Shaping a helical minibinder against the growth inhibitor PemK

The starting design was a minibinder of 66 residues, built around two helices, and it had no reliably predicted position on its target, the bacterial growth inhibitor PemK. All structures and binding effects described here were computed, and none was measured in a laboratory.

Target sequence: MPIFEQGDIVRVPFPYTDRDTRQRRPALVVSKGAIGENAALLWVVMITSAENRPWPGDVRIPDHLKAGLPAPSVVRPVKIATVEAKHVDAVGKVSREVLDEVLRQTNSVIGLITL

Starting binder sequence: MIKITLKEAEKLTLKRMKKGEKEIEKYRKENPKKDKKDLEEEAEEMWFAFTLPDILLMLQAMRQEQ

A model of the two together, with the target as the first chain:
């Protein structure tokens, strides 16, 4: 089983009811590896097409092909999720600059949610 | 303030994720005439709504182990 790190891009089964695996979506790992005593969980932020309607806090991935993505994409921090590490597949990685900005935006979203 | 171990929080998180899957499936079954694209969008929003308490629970457990 691969070890996941912050900044890794993975494909997740999403939404769950389509676990027939044909509707996997890219997401960015934002947790420091797998979480929990059994390392079963990851926190991810969903990645979506840059052609979709923009949302506050979106972070553009400037070199999507190098990151392992087929099209221009943004990371959308408002779409944070918990997924099971055993259900995801590795795709690629973002730059440190992109990761740092996503982490900054994710902390802002989490703080707003906990209010 | 409820004290919870990381092991307990992880177990409850997995249980809640399974419950959320069932709620989404129930919603799909209750709306068989609805447009497929609309159902997929709504299932996505339901999934995100189920995720927030899981994140907060895990954060609480991690703080308590410091």
């Amino acid at each position: 089983m691969p070890i996941f790190e912050q900044g890794d891009i993975v494909r997740v089964p999403f939404p769950y009811t389509d676990r027939d695996t044909r509707q996997r979506r890219p997401a960015l790992v934002v947790s420091k590896g797998a979480i929990g005593e059994n390392a079963a969980l990851l926190w991810v932020v969903m990645i979506t097409s840059a052609e979709n309607r923009p949302w506050p806090g979106d972070v553009r991935i400037p070199d999507h092909l190098k990151a392992g993505l087929p099209a221009p994409s943004v990371v959308r921090p408002v779409k944070i999720a918990t997924v099971e590490a055993k259900h995801v597949d590795a795709v690629g990685k973002v730059s440190r600059e992109v990761l740092d900005e996503v982490l900054r935006q994710t902390n802002s979203v989490i703080g707003l949610i906990t209010l | 303030m409820i004290k919870i171990t990381l092991k307990e929080a992880e177990k409850l998180t997995l249980k809640r994720m399974k419950k959320g899957e069932k709620e989404i499936e129930k919603y799909r079954k209750e709306n068989p005439k609805k447009d497929k694209k609309d159902l997929e969008e709504e299932a996505e929003e339901m999934w995100f709504a189920f995720t927030l308490p899981d994140i907060l629970l895990m954060l609480q457990a991690m703080r308590q182990e410091q």

A script chose mutations in the binder, and each candidate was compared with the template, meaning the best design up to that point.

The first candidate, Thr51→Gln, was a large predicted improvement on the starting design and became the template. The binder now had a defined pose, in which Gln51, on its second helix, lay against the target's Ala81 and hydrogen-bonded to the backbone of Thr82 in a strand. Glutamine reaches farther than threonine, and its amide probably helped fix the helix by finding an available backbone partner.

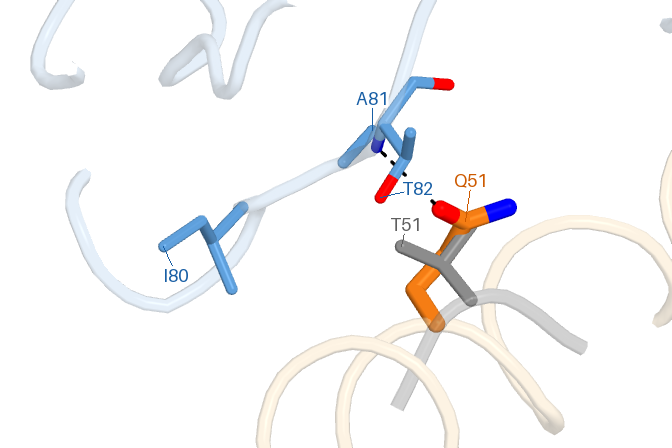
Thr51→Gln beside the target's Ile80, Ala81 and Thr82, with the old side chain gray, the new one orange and target residues blue, as in all close-ups. In every panel, a dashed line is a polar contact in that particular model; the discussion ignores those that don't recur across predictions.

With Phe48→Met + Leu56→Val, predicted affinity fell far below the template's, and the pair was dropped. Phe48, on the second helix, had covered the target's Tyr16, Met46, Lys79, Ile80 and Ala81, whereas methionine reached only Lys79. Val56 exchanged a faint contact with the target's Ile110 for contacts with Ile113 and Thr114. Losing the broad ring seemed the likelier cause, although the mutations were not separated.

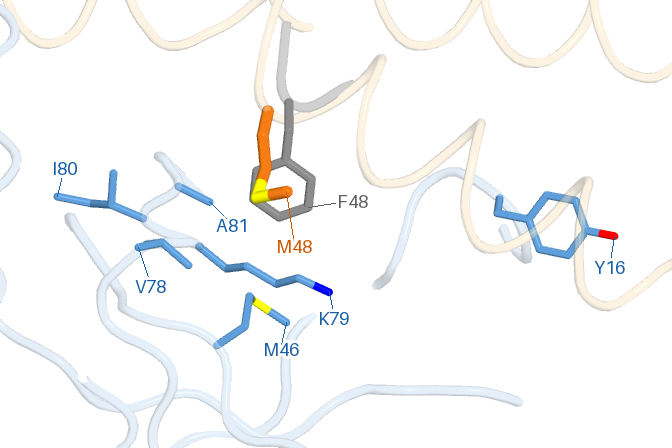
Phe48→Met among the target's Tyr16, Met46 and Val78 to Ala81.

As a result of Glu44→Phe, computed affinity decreased, and the template stayed. Glu44, also on the second helix, had rested on the target's Tyr16 and formed a salt bridge with Lys79. The ring turned instead to the target's Phe14, Arg25 and Met46. Although the binder's Glu45 took over the pairing with Lys79, the new arrangement apparently did not repay what was lost.

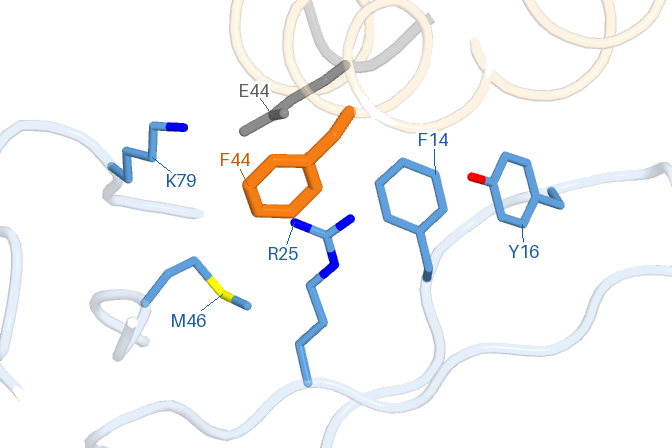
Glu44→Phe with the target's Phe14, Tyr16, Arg25, Met46 and Lys79.

Introducing Trp47→Met gave a steep decline in predicted binding, and it was rejected. Tryptophan had lain across the target's loop at Phe14, Pro15 and Tyr16. Methionine lost Tyr16, and the binder's Arg28 lost hydrogen bonds to the same loop. A flexible chain was probably a poor substitute for a flat aromatic face against these rings.

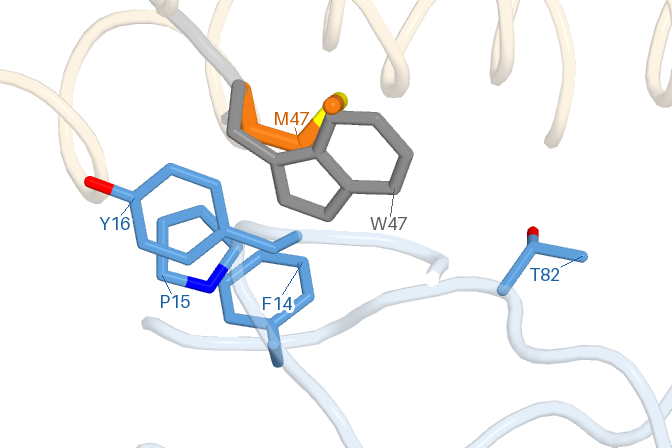
Trp47→Met near the target's Phe14, Pro15, Tyr16 and Thr82.

Arg28→Ser was a predicted regression from the template and was set aside. From the first helix, arginine had hydrogen-bonded to the target's backbone at Pro15, Tyr16 and Thr17, while serine only grazed Thr17. The binder's Glu25 and Glu40 also lost their salt bridges. Arginine's reach and hydrogen-bond donors seemed to outweigh its closeness to the like charge of the target's Arg19.

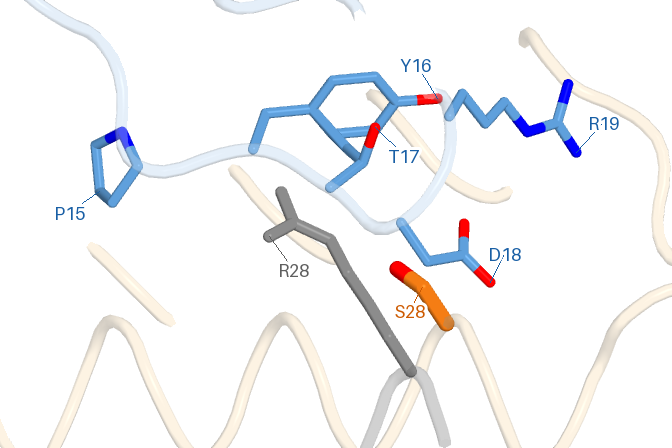
Arg28→Ser beside the target's loop from Pro15 to Arg19.

With Ala43→Leu, predicted affinity rose above the template's, and the mutation was carried forward. Both side chains met the target's Tyr16 from the second helix, but the larger leucine may have covered the ring more fully. Nearby, the binder's Glu44 gained the target's Met46, while the binder's Trp47 lost the target's Phe14.

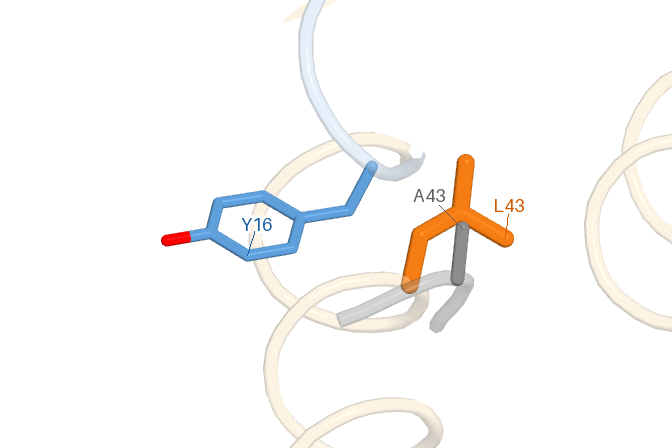
Ala43→Leu against the target's Tyr16.

As a result of Gln51→Ser + Leu56→His, modelled affinity decreased, so neither was retained. Serine still met the target's Ala81 but no longer bonded to the Thr82 backbone. Histidine gave up leucine's firm contact with the target's Ile113 and only brushed Ile110 and Ile113. The missing hydrogen bond was a plausible cause, though this pair could not establish it.

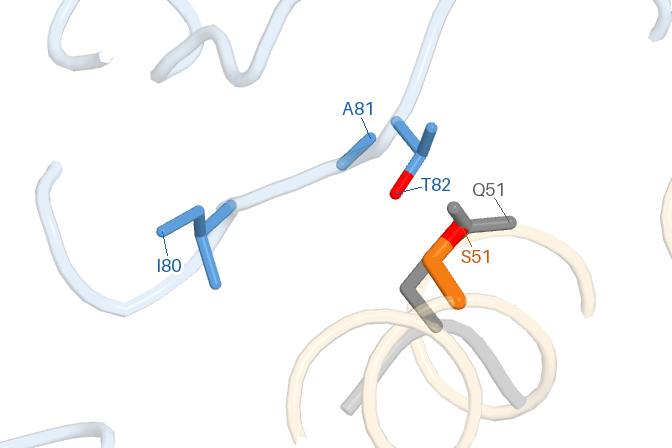
Gln51→Ser beside the target's Ile80, Ala81 and Thr82.

Introducing Glu21→Lys produced essentially no shift in predicted binding, and the template was kept. Either side chain leaned from the first helix onto the target's Pro15. Since reversing the charge mattered so little, the contact probably relied on the hydrocarbon stretch that both residues share.

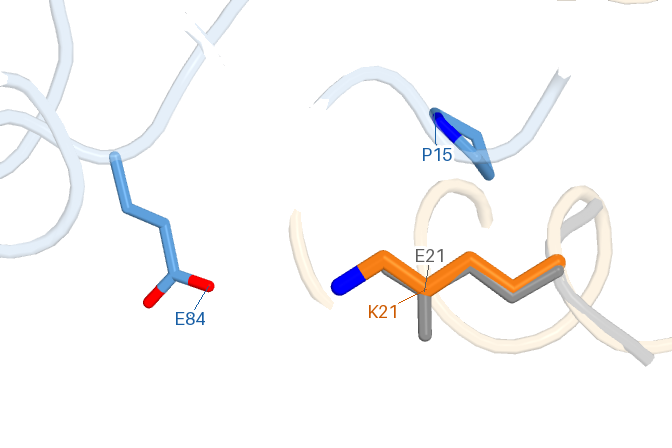
Glu21→Lys near the target's Pro15 and Glu84.

Leu14→Asp + Ile24→Leu + Glu44→Lys was a large predicted regression and was discarded. On the first helix, Asp14 all but lost leucine's contacts with the target's Leu41 and Glu84, while Leu24 preserved those with Pro15 and Tyr16. Lys44 kept the target's Tyr16 but lost Met46 and the salt bridge to Lys79. Both new charges came near like charges on the target, and either could have contributed.

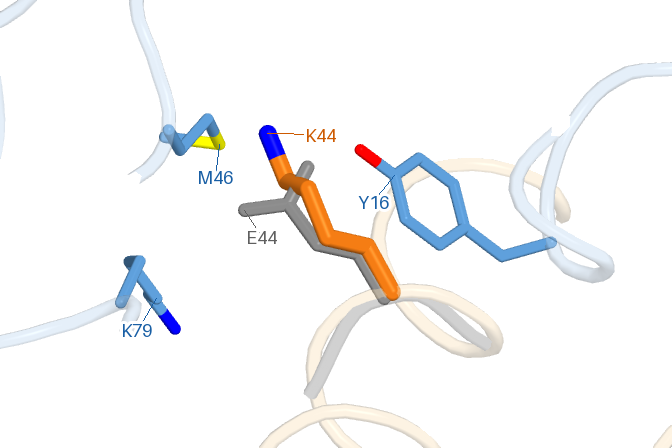
Glu44→Lys with the target's Tyr16, Met46 and Lys79.

With Ile24→Val + Glu40→Gln + Phe48→Met, computed affinity diminished sharply, leaving the template unchanged. The shorter Val24 withdrew from the target's Tyr16 and scarcely reached Pro15. Gln40, on the second helix, traded a salt bridge with the target's Arg25 for backbone hydrogen bonds at Pro15 and Thr17. Met48 again retained only the target's Lys79, which added to the suspicion that this position needed its ring.

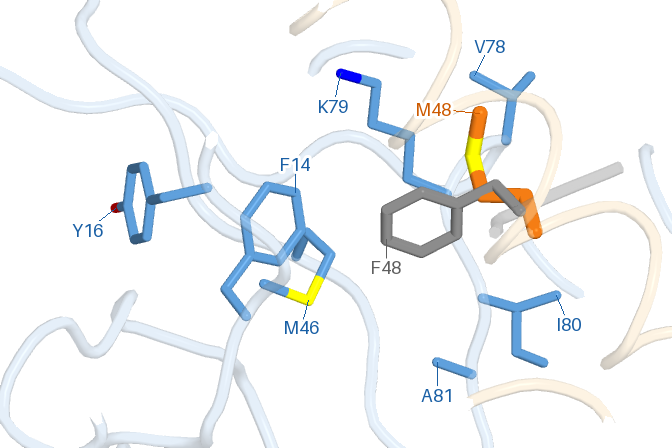
Phe48→Met with the target's Phe14, Tyr16, Met46 and Val78 to Ala81.

As a result of Leu6→Arg + Glu10→Gln + Trp47→Phe, predicted affinity increased, and all three entered the template. On the first helix, Arg6 replaced a contact with the target's Gly36 by a salt bridge to Glu37. Gln10 kept the backbone hydrogen bond to that glutamate while removing a negative charge beside it. Phe47 held the target's Pro15 and Tyr16 and added Phe14 and Ala81. Each change was chemically reasonable, but none could be credited alone.

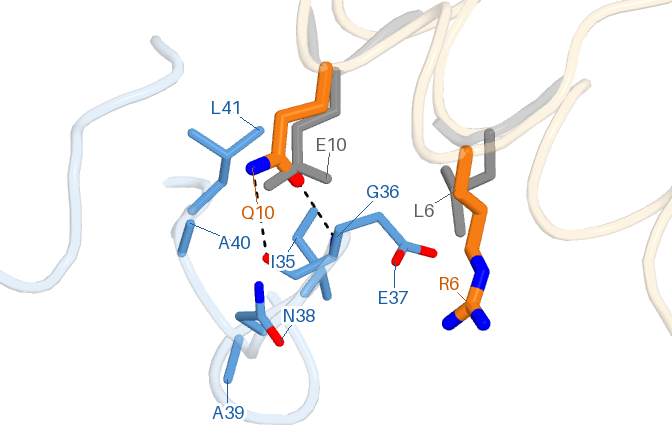
Leu6→Arg and Glu10→Gln beside the target's loop and strand from Ile35 to Leu41.

Introducing Arg28→Val + Arg63→Met brought a large decline in predicted binding, and the pair was rejected. Valine, unable to hydrogen-bond through its side chain, lost the target's Pro15 and Arg19 and only skimmed Thr17. Near the binder's end, Arg63 had hardly met the target's Ile113, and methionine found no lasting partner. The earlier serine result suggested that position 28 accounted for at least part of the loss.

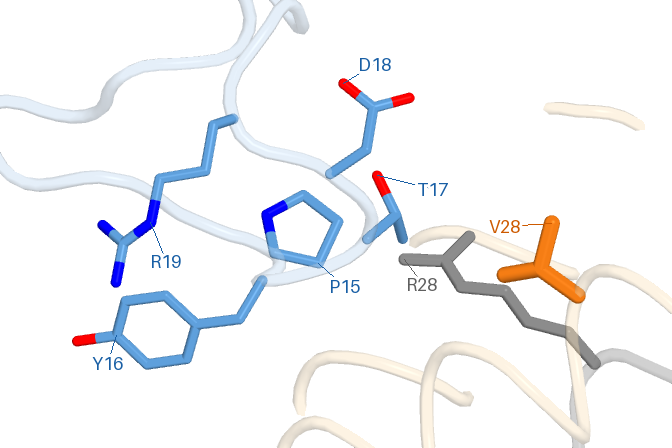
Arg28→Val beside the target's loop from Pro15 to Arg19.

Glu40→Tyr + Ile55→Leu + Leu59→Ile ranked far below the template in predicted binding and was not adopted. Tyr40 lost the target's Arg25 and Thr17, keeping only a slight contact with Tyr16. Farther along the second helix, Leu55 lost the target's Ala81 and Ile59 lost Ile113 and Leu115, though both remained on Trp43. The cost could not be divided between the lost charge and the altered branching.

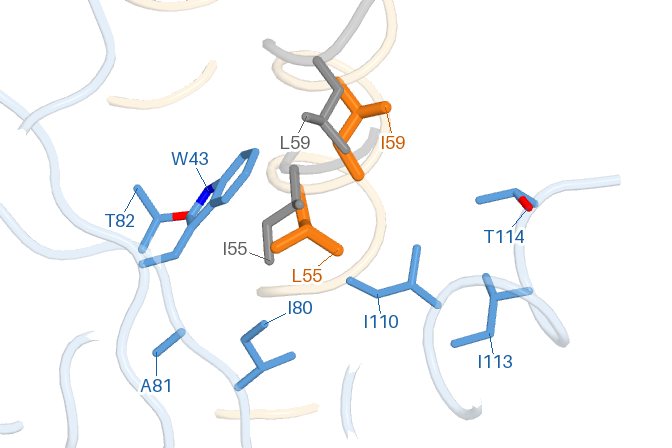
Ile55→Leu and Leu59→Ile near the target's Trp43, Ile80, Ala81, Ile110 and Ile113.

With Phe47→Val + Ile55→Val, predicted affinity dropped steeply, and the template stood. Phe47 had spanned the target's Phe14 to Tyr16 and Ala81, and Ile55 had met Trp43, Ile80 and Ala81. After both were shortened, the binder could no longer be placed reliably, perhaps because too little nonpolar surface remained to seat the helix.

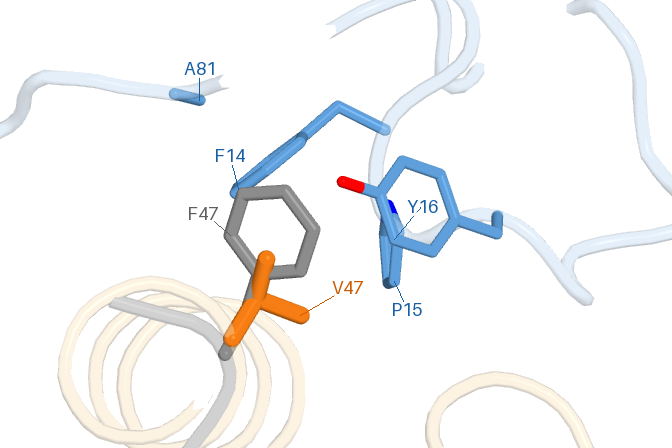
Phe47→Val with the target's Phe14, Pro15, Tyr16 and Ala81.

As a result of Gln10→Phe, computed affinity decreased, so glutamine stayed. The ring spread over the target's Gly36, Glu37, Ala40 and Leu41 but could not reproduce the hydrogen bond to the Glu37 backbone. This loop appeared to favor a polar partner over wider nonpolar coverage.

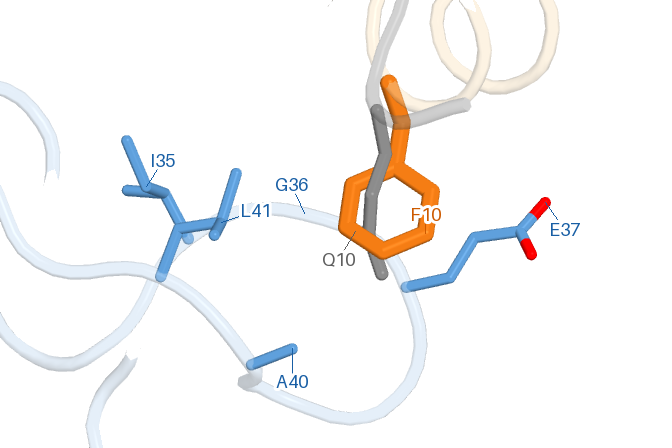
Gln10→Phe near the target's Ile35, Gly36, Glu37, Ala40 and Leu41.

Introducing Arg6→Leu + Leu56→His improved predicted binding, and this candidate became the template. The restored Leu6 gave up the salt bridge and lay against the target's Gly36 and Glu37. His56 exchanged contact with the target's Ile113 for a hydrogen bond to the backbone of Ile110, in a helix. That bond may have helped, but it was not isolated. The result did suggest that Arg6 was dispensable and that Ser51 had been the liability in the earlier pairing with histidine.

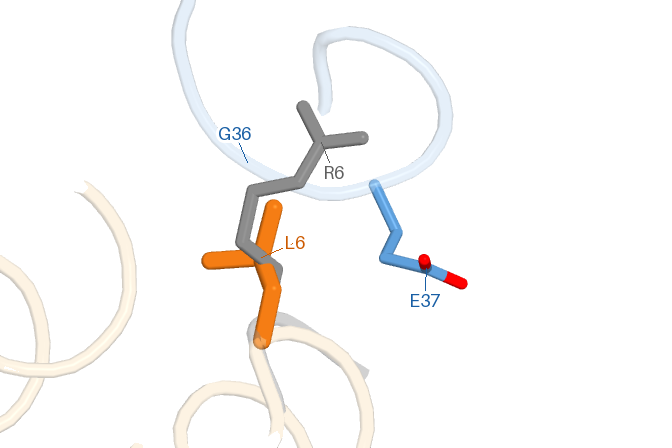
Arg6→Leu beside the target's Gly36 and Glu37.

Glu44→Trp was a predicted regression and was not kept. Tryptophan reached the target's Val12, Phe14, Arg25 and Met46 and hydrogen-bonded to the backbone of its Ile47. However, it abandoned the target's Tyr16 and Lys79, and the binder's Arg28 lost its backbone hydrogen bonds. As with phenylalanine here, the added bulk seemed to come at the expense of better interactions.

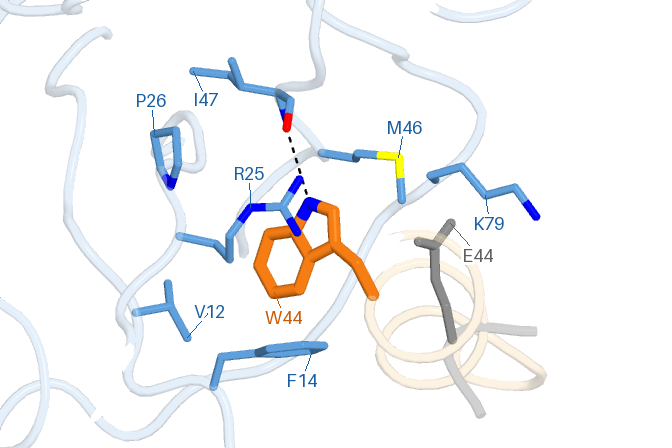
Glu44→Trp among the target's Val12, Phe14, Arg25, Met46, Ile47 and Lys79.

With Phe48→Leu + Gln51→Ser, modelled affinity fell far below the template's, and both were rejected. Leucine, like methionine before it, retained only the target's Lys79. Serine kept the target's Ala81 but lost Ile80 and the bond to the Thr82 backbone. Together they probably loosened the helix's hold on that strand.

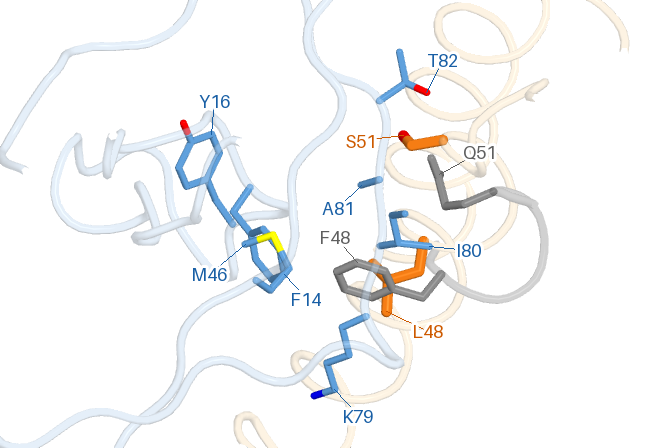
Phe48→Leu and Gln51→Ser with the target's Phe14, Tyr16, Met46 and Lys79 to Thr82.

The best design overall was the template produced by Arg6→Leu + Leu56→His. It differed from the start by Glu10→Gln + Ala43→Leu + Trp47→Phe + Thr51→Gln + Leu56→His, was predicted to bind far better, and had a confidently modelled interface.

Final binder sequence: MIKITLKEAQKLTLKRMKKGEKEIEKYRKENPKKDKKDLEEELEEMFFAFQLPDIHLMLQAMRQEQ

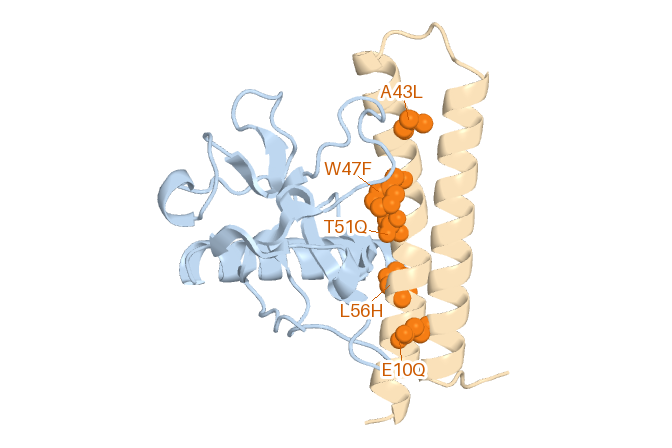
The whole final complex, with the target pale blue, the binder pale orange and the side chains that differ from the start as orange spheres.

The predictions favored a binder whose second helix set aromatic rings at positions 47 and 48 against the target's Phe14 to Tyr16 loop and its Lys79 to Ala81 segment, with leucine at 43 also covering Tyr16. Every candidate that removed either ring fared far worse, although only position 47 was tested alone. The binder's Ile55, Met58, Leu59 and Met62 extended the nonpolar surface around the target's Trp43.

Around this core, the predictions favored polar side chains able to reach the target's backbone: Gln51 to Thr82, Arg28 to Pro15 and Thr17, Gln10 to Glu37 and, less certainly, His56 to Ile110. They also favored the binder's Glu44 opposite the target's Lys79 and, on the evidence of combined mutations only, Glu40 opposite Arg25. Binder position 21 tolerated either charge, and position 6 did not require one. The changes to avoid were shortening the side chains at 28 and 51, giving up the rings at 47 and 48, and placing aromatic bulk at 10 or 44, where broader contact came with weaker predicted binding.